Student: The target is a bacterial toxin, or possibly one domain of it, with this sequence: MRNKRIEFNTEKNDWLKKERGISFEEVIRAIESEAGLLDDVQHSLHKHQHVFVINMRGYAYNVPYVEDEEKIFLKTAYPSRKAKKIYKLK

The starting binder is a nanobody, numbered sequentially along its chain: QVQLQESGGGLVQAGGSLRLSCAASGTTSSIIEMGWYRQAPGKEREFVATIYSNGFTKYADSVKGRFTISRDNAKNTVYLQMNSLKPEDTAVYYCAVDVLPSLNEYYWGQGTQVTVSS

What is the site like?

Tutor: It spans the toxin's helix residues E11, K12, W15 and R20, strand residues including E7, V66 and F73, and loop residues including N9, H46, H48, Q49 and K75. All structures and outcomes here are computed, with no experiment to confirm them. Each design is compared with the baseline, the best one so far.

Student: What does N54->K in CDR2 do?

Tutor: It ranks worse. Asparagine hydrogen-bonds to the toxin's E7 and rests against its F73. Lysine might seem a natural partner for E7, but the model cannot place this binder reliably, leaving the cause unclear.

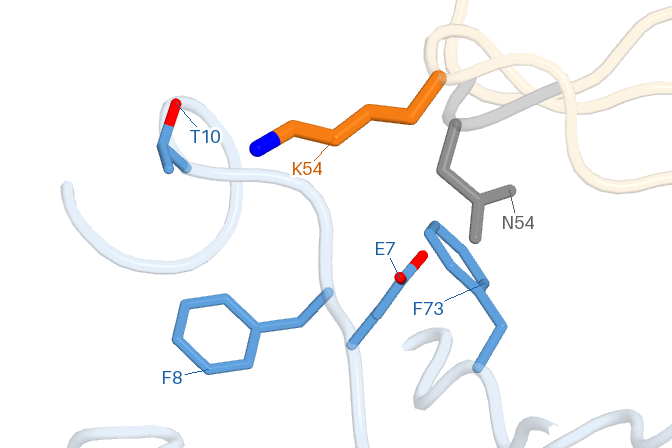
N54->K near the toxin's E7 and F73, with the old side chain gray, the new one orange and target residues blue. Throughout, dashed lines are the polar contacts of just the one model drawn; only those that persist from model to model count as bonds in the text.

Student: And I32->Q in CDR1?

Tutor: The ranking hardly moves. Glutamine keeps isoleucine's contacts with the toxin's N9 and F73 and adds a hydrogen bond to its K75 backbone. Lost packing at the binder's P101 and N104 may offset that. I32 stays.

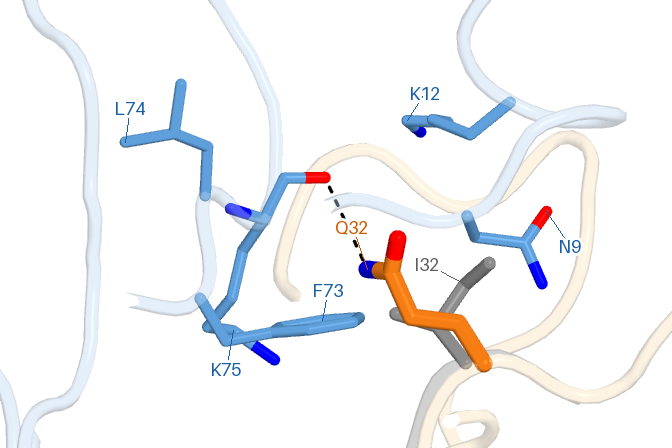
I32->Q beside the toxin's N9, F73 and K75.

Student: What about Y106->R in CDR3?

Tutor: It comes out far behind in the prediction. Tyrosine lies against the toxin's H46 and hydrogen-bonds to its Q49. With arginine there is no dependable structure, though a positive charge may be unwelcome near the toxin's K75.

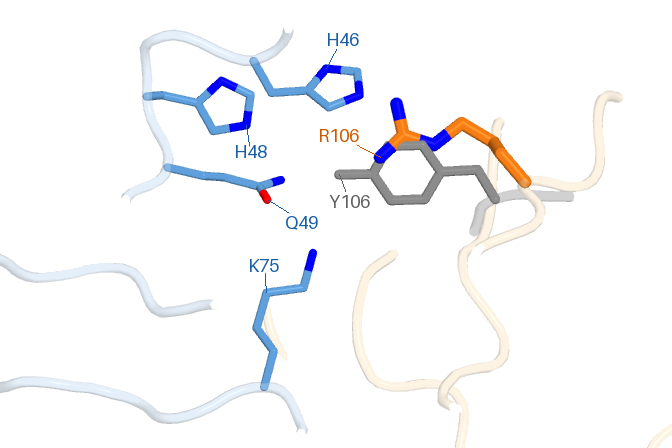
Y106->R with the toxin's H46, H48, Q49 and K75.

Student: How does S102->P fare, also in CDR3?

Tutor: The modelled interaction gets weaker. Serine's backbone hydrogen-bonds to the toxin's K12, which proline only grazes. Proline also restricts the backbone, and may bend this loop unfavorably.

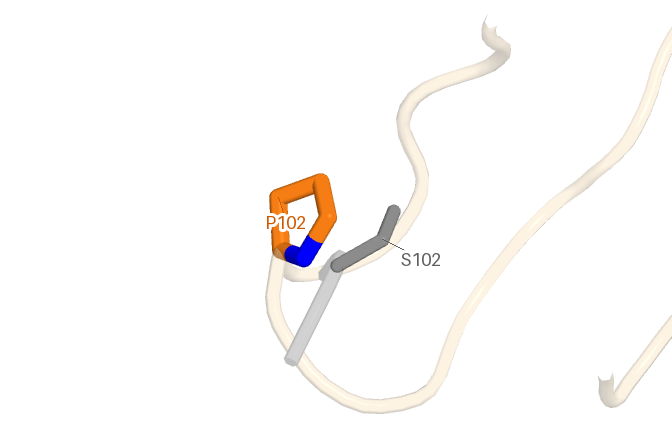
S102->P, with no target residue close enough to draw.

Student: And its neighbor, L103->E?

Tutor: This comes out ahead in the prediction and becomes the baseline. Leucine sits against the toxin's W15 and R20. Glutamate still touches W15, but forms salt bridges with K12 and R20 and a hydrogen bond to T76. Pairing with those positive charges probably outweighs the contacts lost at the binder's P101 and S102.

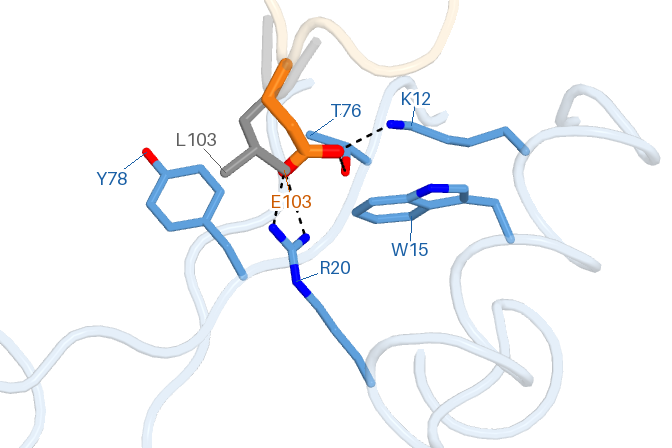
L103->E among the toxin's K12, W15, R20 and T76.

Student: What does P101->V do in that loop?

Tutor: It ranks about the same. Both side chains merely brush the toxin's W15, so this position seems peripheral. P101 stays.

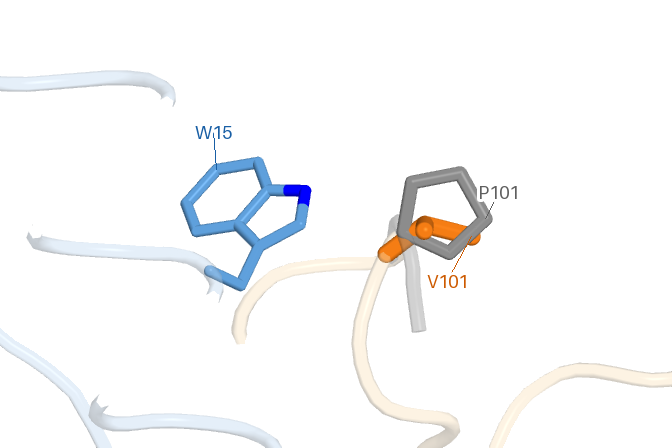
P101->V near the toxin's W15.

Student: What about S30->Q, L100->V and E103->D together?

Tutor: The modelled interaction gets stronger, and all three enter the baseline. In CDR1, glutamine keeps serine's contacts with the toxin's N9 and E11 and adds a hydrogen bond to E11. Valine retains leucine's packing against the toxin's E11, K12 and W15, gaining a backbone hydrogen bond to K12. Aspartate slips off W15 but preserves both salt bridges and the T76 bond. No single swap can be given the credit.

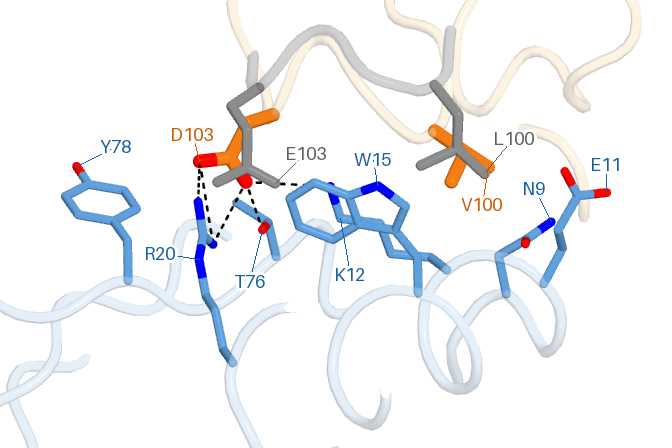
E103->D and L100->V with the toxin's E11, K12, W15, R20 and T76.

Student: And D98->S in CDR3?

Tutor: The design ranks worse. Aspartate forms a salt bridge with the toxin's K75, whereas serine makes no lasting contact. The binder's E33 and Y52 also lose their hydrogen bonds to the toxin's H48, so the charge pair may steady the surrounding network.

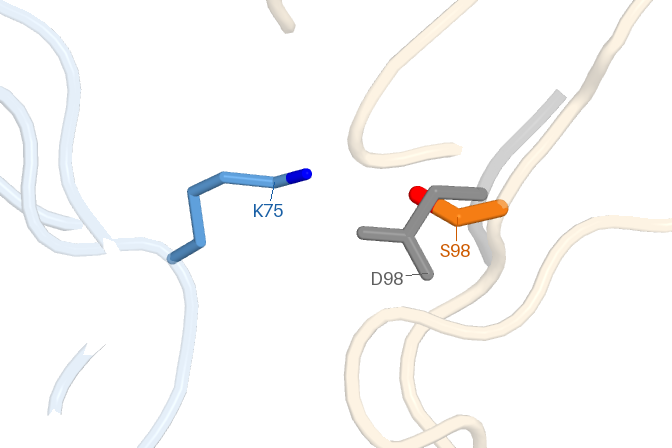
D98->S near the toxin's K75.

Student: How does N54->D fare?

Tutor: It falls behind in the prediction. Aspartate still touches the toxin's F73, but replaces the hydrogen bond to its E7 with a negative charge facing another. Since the shape is nearly unchanged, the lost hydrogen donor and the repulsion are likely causes.

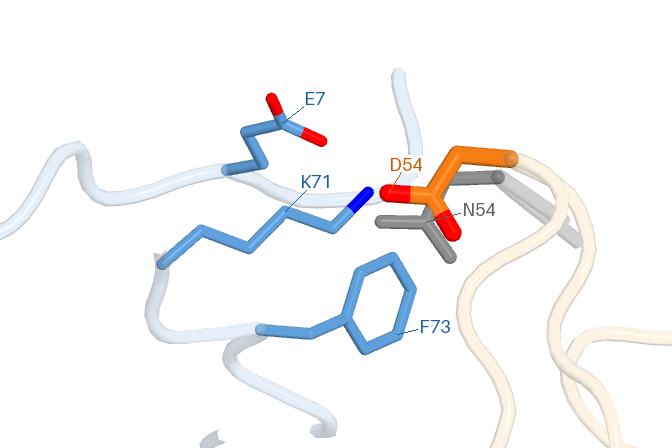
N54->D beside the toxin's E7, K71 and F73.

Student: What about I32->F?

Tutor: The modelled interaction gets much weaker. Phenylalanine keeps the contacts with the toxin's N9 and F73 and reaches its K75, but the binder's E33 and Y52 lose their bonds to H48, and E33 no longer lies against K75. The ring may be too bulky to leave its neighbors seated.

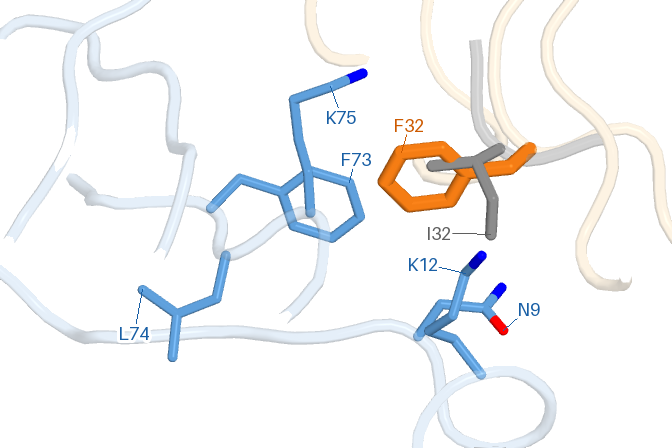
I32->F with the toxin's N9, F73 and K75.

Student: And E33->D, D103->H and Y106->N in one design?

Tutor: It ranks worse. In CDR1, the shorter D33 keeps its salt bridge with the toxin's K75 but loses the H48 bond. Histidine at 103 trades two salt bridges and the T76 bond for a hydrogen bond to the toxin's R20. Asparagine at 106 only skims the toxin's H46 and drops tyrosine's bonds to H48 and Q49. Any of these losses could contribute.

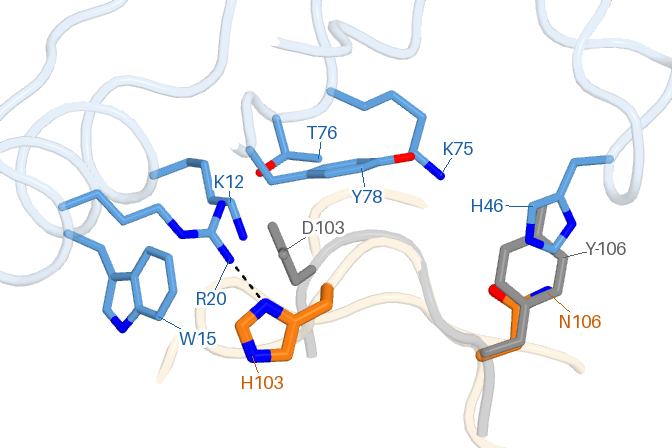
D103->H and Y106->N with the toxin's K12, R20, H46 and T76.

Student: What happens with I32->Y, N54->D and D103->A?

Tutor: That design comes out far behind in the prediction, with no trustworthy placement to inspect. It puts a ring where isoleucine meets the toxin's N9 and F73, an acid near its E7, and removes the charge paired with its K12 and R20. Only N54->D has been seen alone, so the blame cannot be divided.

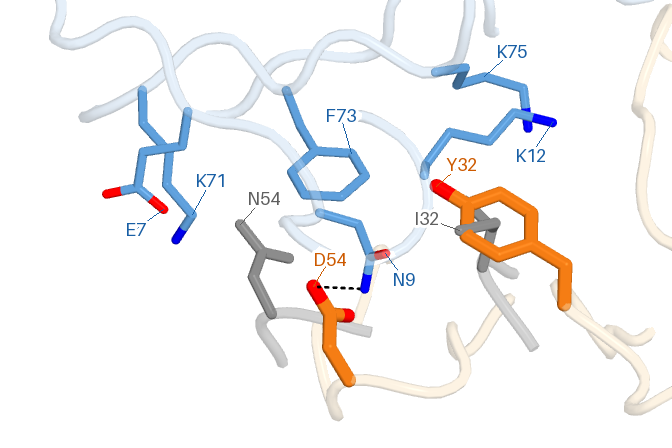
I32->Y and N54->D near the toxin's E7, N9, F73 and K75.

Student: What does S53->Y do in CDR2?

Tutor: The modelled interaction is essentially unchanged. Serine's hydrogen bond to the toxin's N9 gives way to one with its F8 backbone, plus packing against N9 and F73. The binder's Q30, E33 and Y52 each lose a contact, perhaps cancelling the gain. S53 stays.

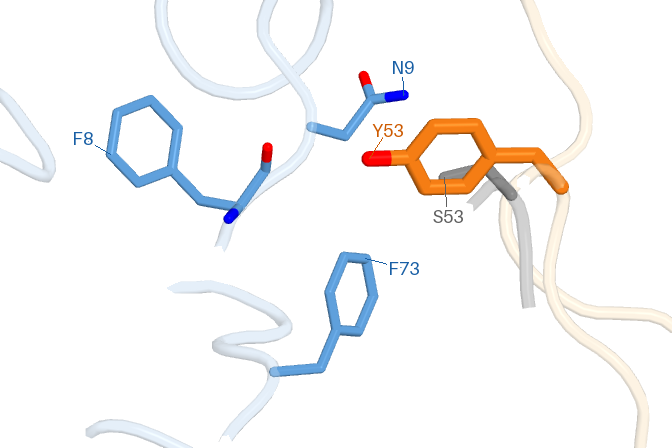
S53->Y beside the toxin's F8, N9 and F73.

Student: And N54->H?

Tutor: It ranks worse. Histidine holds neither the toxin's E7 nor its F73, and the binder's neighboring S53 loses its bond to N9. Taken with lysine and aspartate, this suggests the spot suits a small, neutral hydrogen donor.

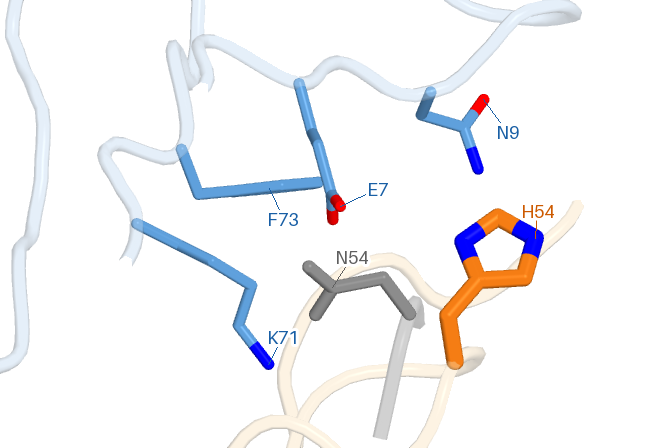
N54->H with the toxin's E7, N9 and F73.

Student: How about I32->K?

Tutor: The modelled interaction gets weaker. Lysine touches the toxin's N9 and K12 and bonds to its K75 backbone, but leaves F73. The binder's Q30 and E33 also lose hydrogen bonds. A positive charge probably sits poorly between two toxin lysines.

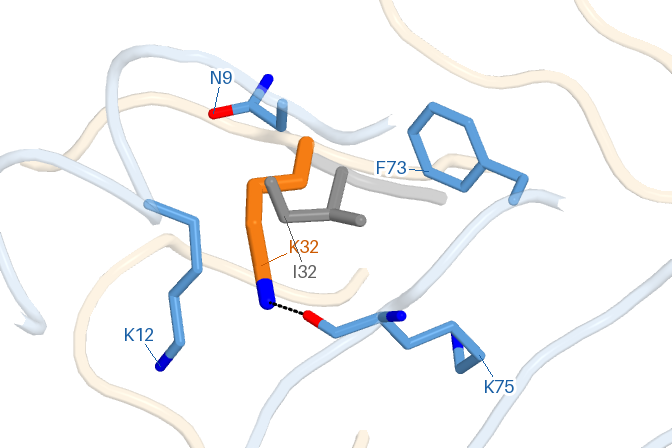
I32->K among the toxin's N9, K12, F73 and K75.

Student: What about F56->M in CDR2?

Tutor: It ranks better and becomes the baseline. Methionine keeps phenylalanine's contacts with the toxin's V66, E67, D68 and K71, and also reaches its F73. A flexible nonpolar chain may follow this surface more closely than a rigid ring.

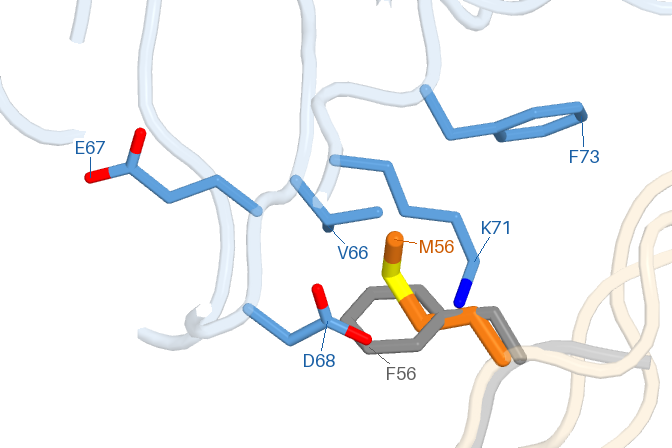
F56->M against the toxin's V66, E67, D68, K71 and F73.

Student: And S29->Y, Q30->S and E105->V together?

Tutor: They come out level in the prediction, so the baseline stands. Tyrosine at 29 brushes the toxin's E11, as serine does, and now its W15. Serine at 30 keeps glutamine's hold on E11 but loses the bond to the toxin's N9. Neither residue at 105, in CDR3, makes steady contact. Small effects could be cancelling.

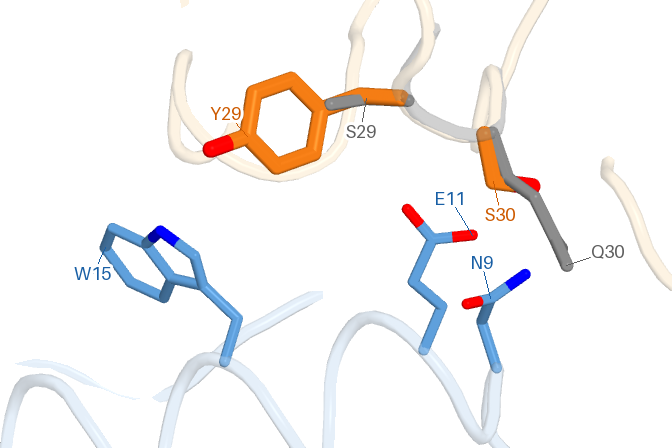
Q30->S and S29->Y near the toxin's N9, E11 and W15.

Student: Which design is best overall?

Tutor: The one carrying S30->Q, F56->M, L100->V and L103->D. It ranks far better than the start, and its interface is predicted with confidence. Its sequence is: QVQLQESGGGLVQAGGSLRLSCAASGTTSQIIEMGWYRQAPGKEREFVATIYSNGMTKYADSVKGRFTISRDNAKNTVYLQMNSLKPEDTAVYYCAVDVVPSDNEYYWGQGTQVTVSS

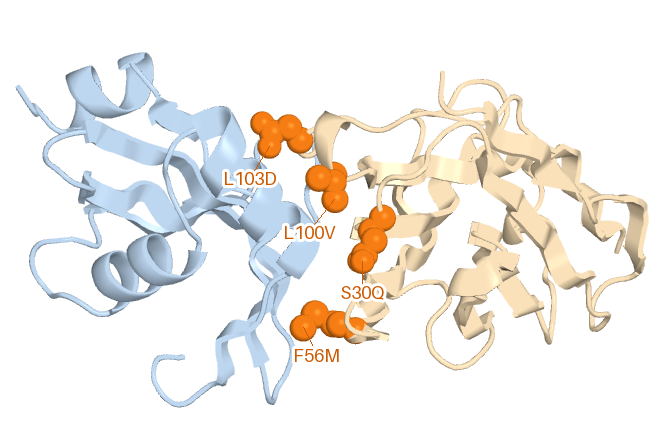
The final complex, with the target pale blue, the binder pale orange and side chains that differ from the start as orange spheres.

Student: So what does this target want from a binder?

Tutor: The predictions favor acids facing its positive residues: one at binder position 103 for the toxin's K12 and R20, and D98, alongside E33, for its K75. They favor a small neutral donor at 54 for the toxin's E7, a flexible nonpolar chain at 56 over its V66 and F73, and a medium-sized uncharged residue at 32. The binder's Y106 is worth keeping by the toxin's H46 and H48. Binder residues Q30, Y52, V100 and N104 also carry contacts, though their individual worth is untested, while positions 53 and 101 tolerate the swaps tried.

The predictions disfavor a ring or positive charge at 32, lysine, aspartate or histidine at 54, losing the acid at 98, proline at 102 and arginine at 106. Extra contacts at one position seem to help little when they unseat its neighbors.